The target was a barstar (barnase inhibitor) domain-containing protein from Chitinimonas.

Target sequence: MPLIRIEFVNVSQVEDFYEQLEGQLELDYEMGHSLDAVYDVLTDTEGTIELVWHDAGFSRVALGDWFLRVMDVLNIVSTERDDLTVTLD

Starting antibody Fv, with the heavy and light chains each numbered sequentially: VH: QVQLVQSGAEVKKPGASVKVSCKGSGYTFTNFAIHWVRQAPGQRLEWIGEIVPGLDKTKYNQKFKGRVTLTVDISASTAYMELSSLRSEDTAVYYCAREQFANLIYVKLAIWGQGTLVTVSS VL: DVVMTQSPLSLPVTPGEPASISCRSSQSLQTIYLNYMLNWYLQKPGQSPQLLIYGVSNRASGVPDRFSGSGSGTDFTLKISRVEAEDVGVYYCMQDYGIPPTFGQGTKVEIK

A model of the two together, with the target as the first chain:
Amino acid sequence: MPLIRIEFVNVSQVEDFYEQLEGQLELDYEMGHSLDAVYDVLTDTEGTIELVWHDAGFSRVALGDWFLRVMDVLNIVSTERDDLTVTLD
Amino acid sequence: QVQLVQSGAEVKKPGASVKVSCKGSGYTFTNFAIHWVRQAPGQRLEWIGEIVPGLDKTKYNQKFKGRVTLTVDISASTAYMELSSLRSEDTAVYYCAREQFANLIYVKLAIWGQGTLVTVSS
Amino acid sequence: DVVMTQSPLSLPVTPGEPASISCRSSQSLQTIYLNYMLNWYLQKPGQSPQLLIYGVSNRASGVPDRFSGSGSGTDFTLKISRVEAEDVGVYYCMQDYGIPPTFGQGTKVEIK
């Protein structure tokens, strides 16, 4: 079973999140830059996913309400699969 | 471990101002918004506003239009609420509260200070 | 503003018996991802409010498992399976969906 580790570093703009997520998932296609696309890609990815969001408090402040919305998506995916963990540093 | 400690009780006359402090400890102060809530005798809890330290960004309840100012002193890890043009109906316990993510669920008013009684009387 | 309505406003209980508190919102609190814009707080006599339940049904740290929350849409319930003396105080529901966040009137739970 593959282990996929995704680390967000210095996320201060919405595009930083998408670029870092897409770059670490090693997809053979371009994912959409939307929260629905995040839900789909994380739901469809096989293997164990360890997601670590470094300095998440900084990102929460920088991204405002959008940060809350992506946390909603990460939360629902983590309730639907038991092999996704999310750590906010 | 996370604590919010507020300044002591205040007695004010109508027309005066009050400034309540809320010192945070046990966490990185700039990483979390601070909210202010009050509870007048026999009344519902009322949200006053929020301040996001580091961005110096505020939101206010329209009910307090122009009378409330939220500020922070980052070096002291302290948030302040100043309420001006005080009236007798502003007599209340004023609370600060910190937001938190618990299991990725956002909670605006997760950790509360002990409250500060402000009494407005002539 | 979203109006939160609690019932009952006063709830005398016998120790060891269950208690149930209803909270109704003037609009749906459900997001497309999660139905968790509803929290419960307990204010014990002489204390500040403390978080009891968040996101409808999740117990805050240190909250005994005799407390449970449920509901969806506009109708939410807090249950205490066996009331203990330390559970006395005023219980508030709060919506965290809109701005401003708003509270119910409170339900005073006391031992009779």
């Amino acid at each position: 079973m593959p282990l996929i580790r995704i680390e967000f570093v210095n996320v201060s703009q919405v595009e930083d999140f998408y670029e870092q997520l897409e770059g670490q998932l090693e997809l053979d296609y371009e994912m959409g830059h939307s929260l629905d696309a995040v839900y789909d890609v994380l739901t469809d990815t096989e293997g164990t996913i360890e997601l670590v969001w470094h300095d998440a408090g900084f990102s929460r402040v920088a991204l405002g309400d959008w940060f809350l919305r992506v946390m909603d998506v990460l939360n629902i995916v983590s309730t639907e699969r038991d092999d996704l963990t999310v750590t906010l540093d | 471990q996370v604590q919010l400690v507020q300044s002591g009780a205040e007695v004010k006359k109508p027309g005066a101002s009050v400034k309540v402090s809320c010192k945070g400890s046990g966490y990185t102060f700039t990483n979390f918004a601070i909210h202010w809530v009050r509870q007048a005798p026999g009344q519902r809890l009322e949200w006053i506003g929020e301040i996001v330290p580091g961005l110096d960004k505020t939101k206010y309840n329209q009910k307090f239009k122009g009378r409330v100012t939220l500020t922070v002193d980052i070096s002291a890890s302290t948030a302040y609420m100043e309420l001006s043009s005080l009236r007798s109906e502003d007599t209340a316990v004023y609370y600060c509260a910190r937001e938190q993510f618990a299991n990725l669920i956002y909670v605006k008013l997760a950790i509360w200070g002990q409250g500060t009684l402000v009494t407005v009387s002539s | 503003d979203v109006v939160m309505t609690q019932s009952p406003l006063s709830l005398p209980v016998t120790p060891g018996e269950p208690a149930s508190i209803s909270c109704r919102s003037s609009q749906s609190l459900q997001t497309i991802y999660l139905n968790y814009m509803l929290n419960w707080y307990l204010q014990k006599p002489g204390q500040s409010p403390q978080l009891l339940i968040y996101g409808v049904s999740n117990r805050a740290s240190g909250v005994p498992d005799r407390f449970s929350g449920s509901g969806s849409g506009t109708d939410f319930t807090l249950k205490i399976s066996r009331v203990e003396a330390e559970d006395v105080g005023v219980y508030y529901c709060m919506q965290d969906y809109g701005i401003p966040p708003t509270f119910g009137q409170g339900t005073k739970v006391e031992i009779k």

All structures and effects described here came from computation, and none was measured in an experiment.

The first mutant combined N to Y at heavy position 31, L to F at heavy position 55, L to G at light position 34 and Y to D at light position 36. It ranked better than the starting design and became the parent sequence. Heavy Y31 kept the contact with target G57 and added F58, while heavy F55 reached target A62 as well as V61. Heavy K59 also gained a salt bridge to target D65. The light replacements made little or no contact, so the larger aromatic surfaces were a plausible source of the gain, although no replacement was tested alone.

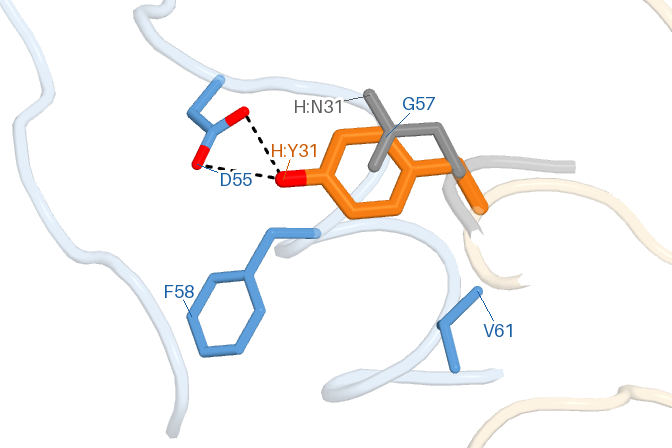
N to Y at heavy position 31, with the old side chain in gray, the new one in orange and target D55, G57, F58 and V61 in blue. Only one of the repeated predictions is pictured each time, with dashes for its possible hydrogen bonds; the text goes by what most predictions agree on, which may be fewer bonds.

T to A at light position 31 left the ranking about the same and was not retained. The threonine had touched and hydrogen-bonded to target D72, whereas alanine made no steady contact. Light N35 also lost its hydrogen bonds to target D72. The contacts did not explain why these losses cost so little.

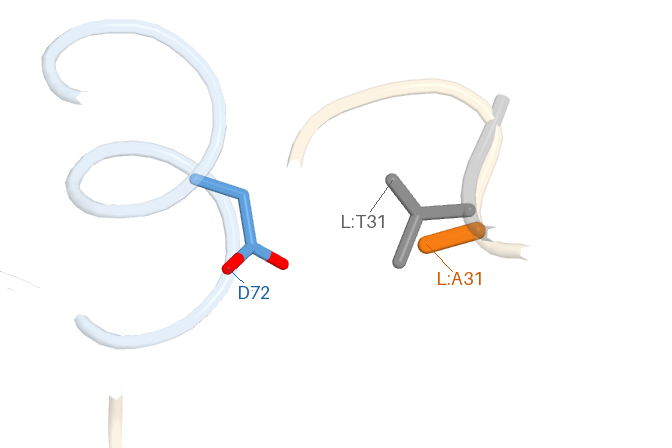
T to A at light position 31, beside target D72.

The next mutant carried G to E at heavy position 54, E to F at heavy position 99, F to L at heavy position 101 and Y to F at light position 33. It ranked far worse, and the complex could not be modelled reliably. In the parent sequence, heavy E99 formed a salt bridge with target R60, heavy F101 lay against target F67, L68, M71 and L88, and light Y33 hydrogen-bonded to target D36. The loss of the charge, the ring or the hydroxyl could each have contributed.

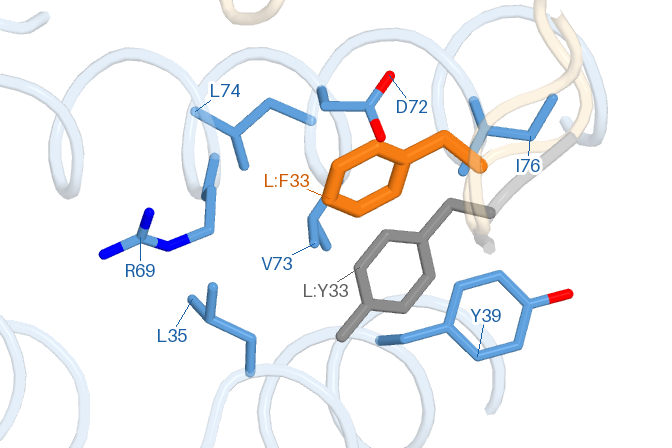
Y to F at light position 33, overlaid on the parent complex with target L35, Y39, R69, D72, V73, L74 and I76.

Y to A at heavy position 31 was predicted to weaken binding. Alanine only grazed target G57 and F58, against which the tyrosine had rested. The binder also shifted, and light Y33 lost contact with target I76, suggesting that a large side chain at this CDR-H1 position helped to seat the antibody.

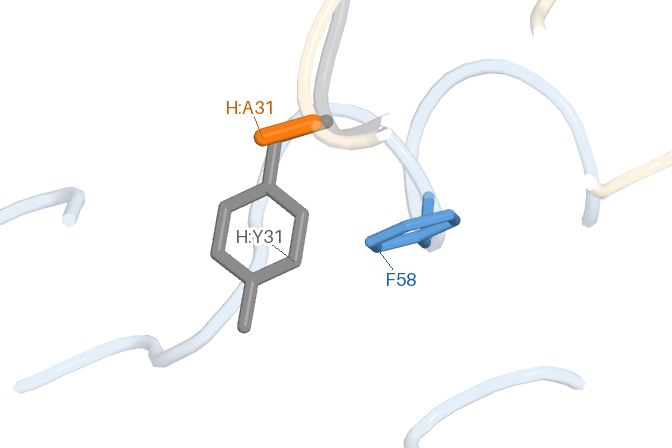
Y to A at heavy position 31 near target F58, with the parent binder overlaid on the mutant complex.

Y to W at heavy position 31, A to Q at heavy position 33, E to W at heavy position 99 and T to Y at light position 31 together ranked far worse. No dependable binding mode emerged. Every replacement added bulk, and tryptophan at heavy position 99 removed the acidic partner of target R60, so crowding and the lost charge were both possible causes.

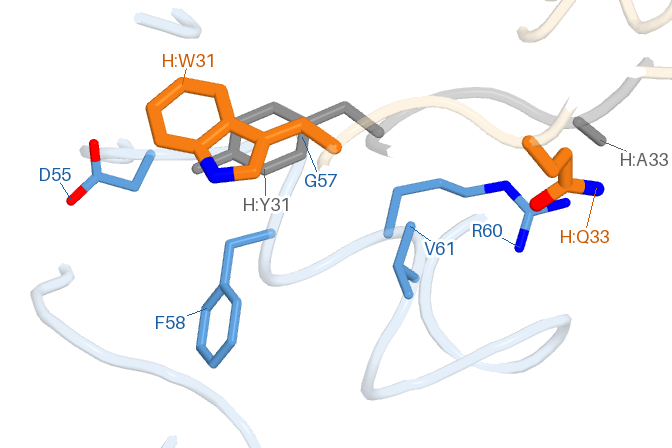
Y to W at heavy position 31 and A to Q at heavy position 33, with target D55, G57, F58, R60 and V61.

Another mutant joined L to N at heavy position 104 and Y to N at heavy position 106 with T to D at light position 31 and G to S at light position 34. Predicted binding was far weaker, and the placement of the antibody was uncertain. Heavy L104 had contacted target L74, N75, V86 and L88, while heavy Y106 had touched target L68 and hydrogen-bonded to R60. Small polar asparagines probably suited these largely hydrophobic surfaces poorly, and light D31 may have repelled target D72.

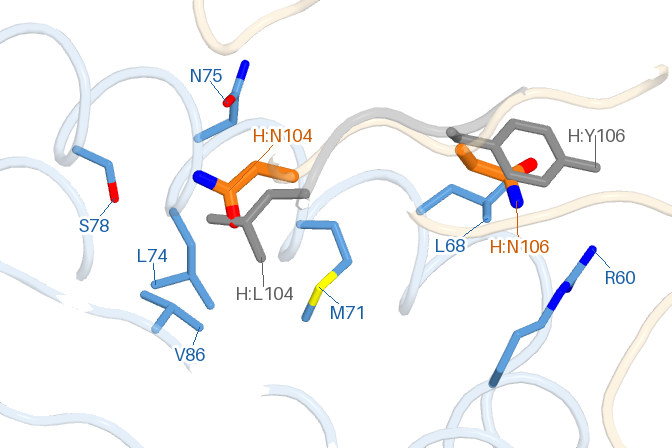
L to N at heavy position 104 and Y to N at heavy position 106, overlaid on the parent complex with target R60, L68, M71, L74, N75, S78 and V86.

T to S at heavy position 30 and F to L at heavy position 55 were combined with Y to F at light position 33 and N to F at light position 35. This mutant ranked worse. Light F33 lacked the hydrogen bond to target D36, and light F35 lay against target N75 and I76 without the asparagine's bonds to D72 and N75. Light T31 also lost target D72, and heavy L55 no longer reached target A62. The pattern suggested that CDR-L1 benefited from polar groups, although the individual effects could not be separated.

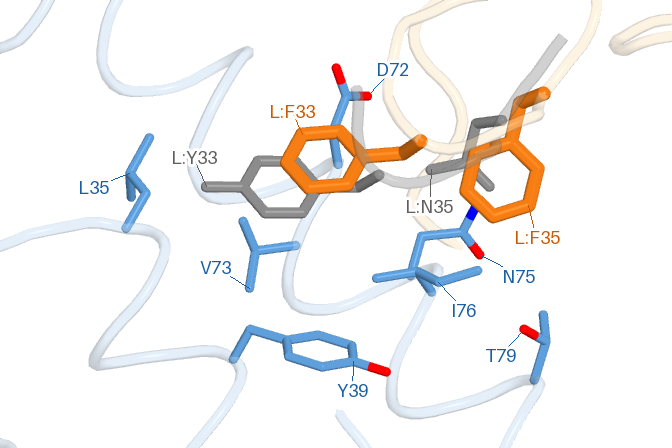
Y to F at light position 33 and N to F at light position 35, with target L35, Y39, D72, V73, N75, I76 and T79.

With Y to W at heavy position 106, binding was predicted to weaken. Tryptophan still touched target L68 and lay against R60, but the hydrogen bond to that arginine disappeared. A larger ring apparently did not make up for the tyrosine hydroxyl.

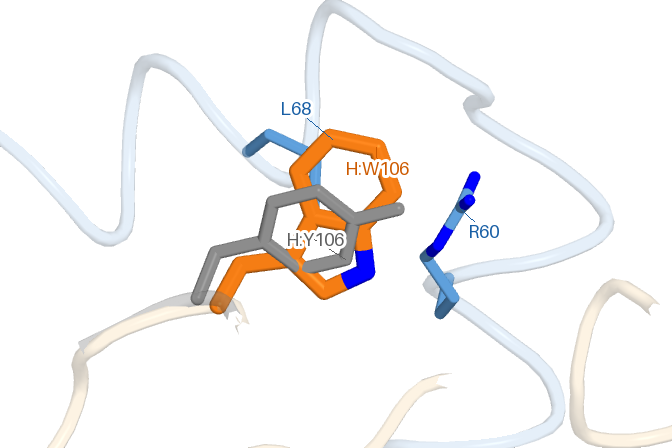
Y to W at heavy position 106, with target R60 and L68.

I to M at heavy position 105 ranked worse than the parent sequence. Both side chains made only marginal contact with target N75, so the contacts offered no explanation. The branched isoleucine may have helped to shape CDR-H3.

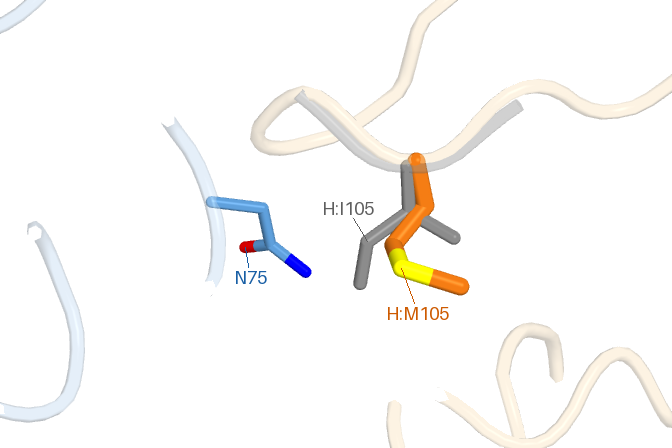
I to M at heavy position 105, near target N75.

I to E at light position 32 was predicted to strengthen binding and was carried into the parent sequence. Isoleucine had made no steady contact, whereas glutamate lay near target D36, a pairing of like charges that would normally be unfavorable. The neighboring light Y33 gained packing against target D36 and lost it against D72. This rearrangement may have helped, but the glutamate's own contact did not account for the gain.

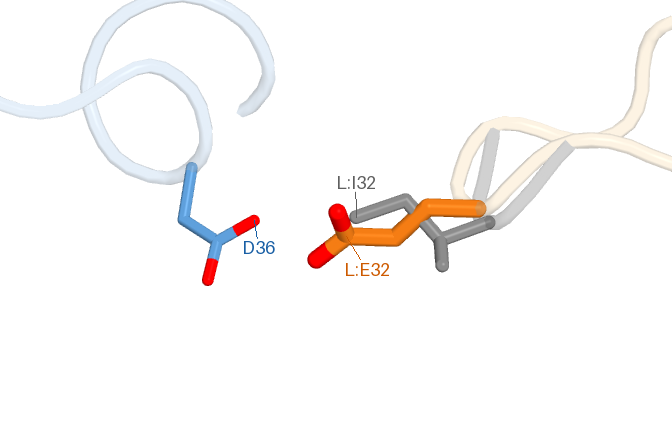
I to E at light position 32, near target D36.

Y to G at light position 33 ranked far worse than the new parent sequence. Tyrosine had fitted against target L35, D36, Y39 and V73 and hydrogen-bonded to both the side chain and the backbone of D36. Glycine merely brushed target I76, and light T31 and N35 each lost an interaction with target D72. The tyrosine thus appeared to anchor CDR-L1 against the target helices, although the flexibility of glycine may have added to the penalty.

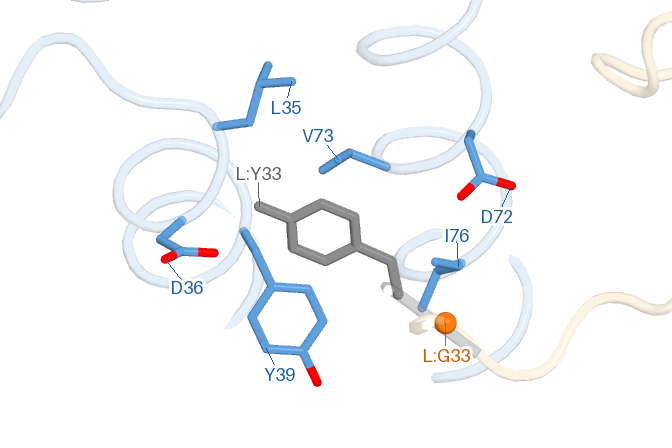
Y to G at light position 33, with target L35, D36, Y39, D72, V73 and I76.

A further mutant contained F to Y at heavy position 55, Y to T at heavy position 106, T to I at light position 31 and E to T at light position 32. It was predicted to weaken binding greatly. Heavy Y55 preserved the contacts with target V61 and A62, but heavy T106 lost the hydrogen bond to target R60, and light I31 lost the one to target D72. Light Y33 and N35 also lost their bonds to the target backbone. The decline probably reflected this combined erosion of polar contacts, perhaps along with the removal of light E32.

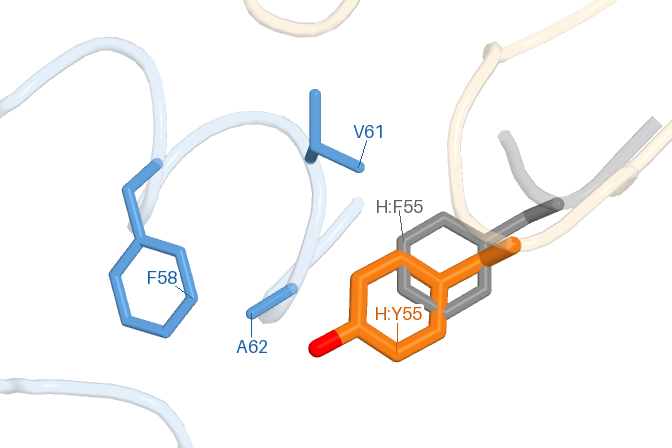
F to Y at heavy position 55, with target F58, V61 and A62.

L to Q at heavy position 104 ranked worse. Glutamine kept the contacts with target L74, N75 and V86, added M71 and formed a hydrogen bond to S78, but it lost L88. The new bond probably did not repay the cost of placing a polar amide among hydrophobic side chains.

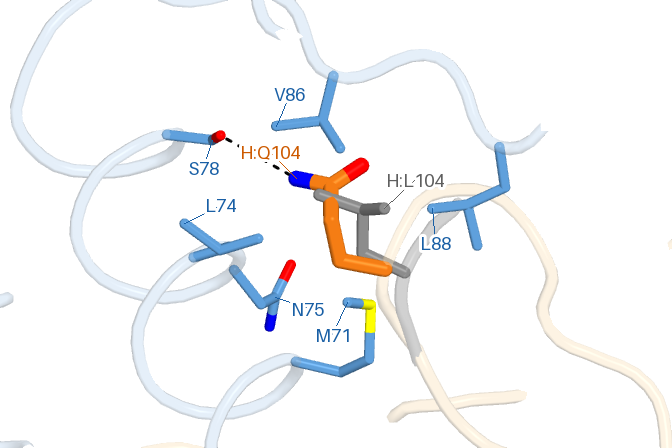
L to Q at heavy position 104, with target M71, L74, N75, S78, V86 and L88.

Y to W at heavy position 31, V to S at heavy position 52, F to Y at heavy position 101 and Y to I at light position 33 were introduced together. The mutant ranked far worse and gave no trustworthy model of the complex. Serine replaced a nonpolar partner of target V61, heavy Y101 added a hydroxyl to a ring that had faced hydrophobic residues, and light I33 lacked the tyrosine's ring and hydroxyl. Which replacement mattered most remained unresolved.

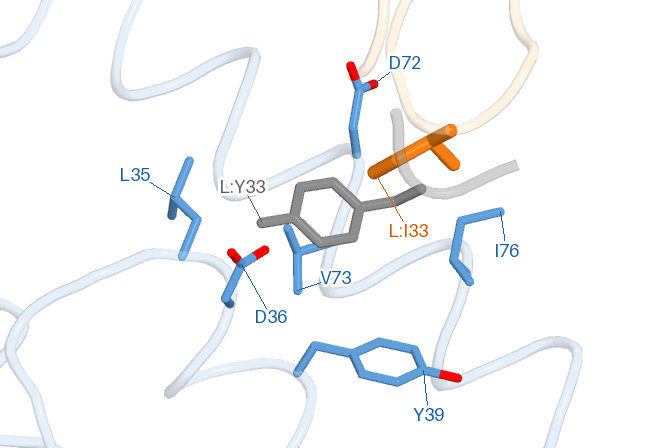
Y to I at light position 33, with target L35, D36, Y39, D72, V73 and I76.

A to I at heavy position 33 ranked better, and this mutant became the parent sequence. Like alanine, isoleucine only just reached target R60, so no new contact explained the gain. It may have filled space among the heavy-chain loops and steadied them.

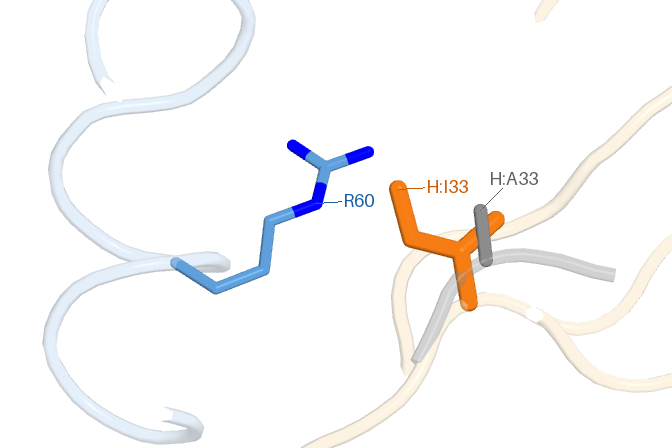
A to I at heavy position 33, near target R60.

F to Y at heavy position 32 made no appreciable difference to predicted binding and was not kept. Either ring only skimmed target V61, consistent with a peripheral position where a hydroxyl had little to offer.

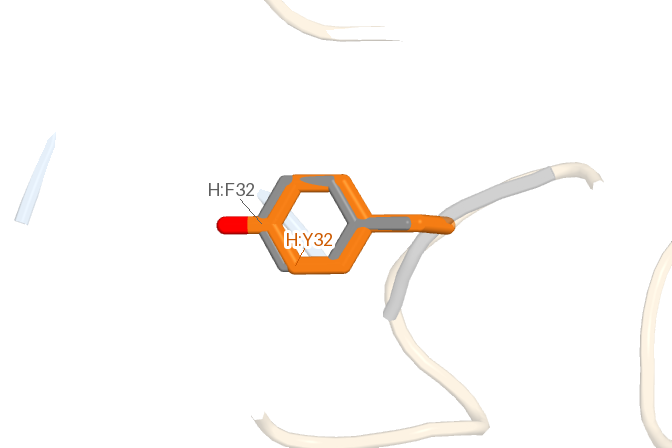
F to Y at heavy position 32, with no target residue close enough to be drawn.

F to R at heavy position 55 ranked about level with the parent sequence, which was retained. Phenylalanine touched only target V61 in this parent, while arginine touched V61 and A62. The aliphatic part of arginine may have substituted for the ring.

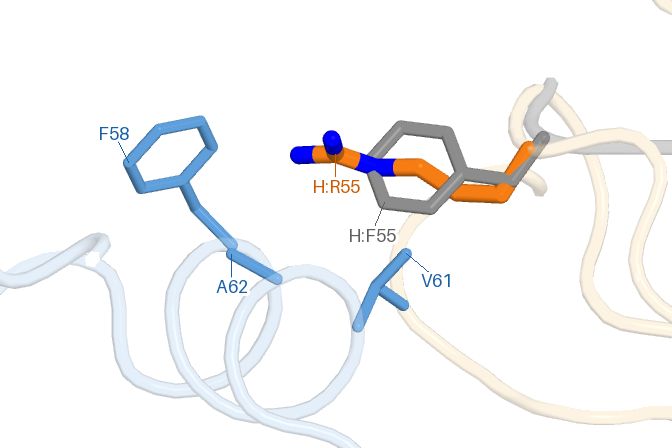
F to R at heavy position 55, with target F58, V61 and A62.

The best design overall therefore carried heavy Y31, I33 and F55 and light E32, G34 and D36. It ranked far better than the starting design, and its interface was predicted with confidence. In this model, heavy Y31 also reached target D55, and light E32 formed a salt bridge with target R69, a possible reason for the benefit of that glutamate.

Final sequence: VH: QVQLVQSGAEVKKPGASVKVSCKGSGYTFTYFIIHWVRQAPGQRLEWIGEIVPGFDKTKYNQKFKGRVTLTVDISASTAYMELSSLRSEDTAVYYCAREQFANLIYVKLAIWGQGTLVTVSS VL: DVVMTQSPLSLPVTPGEPASISCRSSQSLQTEYGNDMLNWYLQKPGQSPQLLIYGVSNRASGVPDRFSGSGSGTDFTLKISRVEAEDVGVYYCMQDYGIPPTFGQGTKVEIK

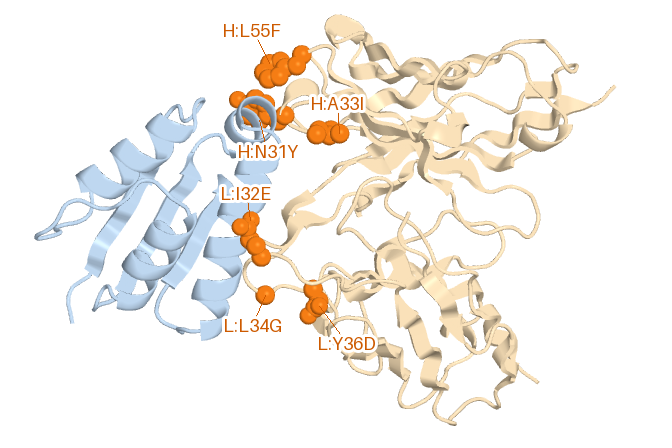
The whole final complex, with the target in pale blue, the binder in pale orange and the side chains that differ from the start as orange spheres.

Taken together, the predictions favored a hydrophobic CDR-H3 core flanked by specific polar contacts. Heavy F101 covered target F67, L68, M71 and L88, and nonpolar heavy L104 suited the adjoining patch around target L74 and V86. Target R60 was met by an acid at heavy position 99 and a tyrosine hydroxyl at heavy position 106, although heavy E99 and F101 were only replaced alongside other residues. At the edge, the favored design had an aromatic ring at heavy position 31, isoleucine at heavy positions 33 and 105, a large side chain at heavy position 55, and heavy K59 opposite target D65. In the light chain, the predictions favored Y33 against target D36, a hydrogen-bonding N35 against target D72 and N75, and an acid at position 32. They argued against shrinking heavy Y31 or light Y33, making heavy position 104 polar, or trading the polar partners of target R60 for greater bulk.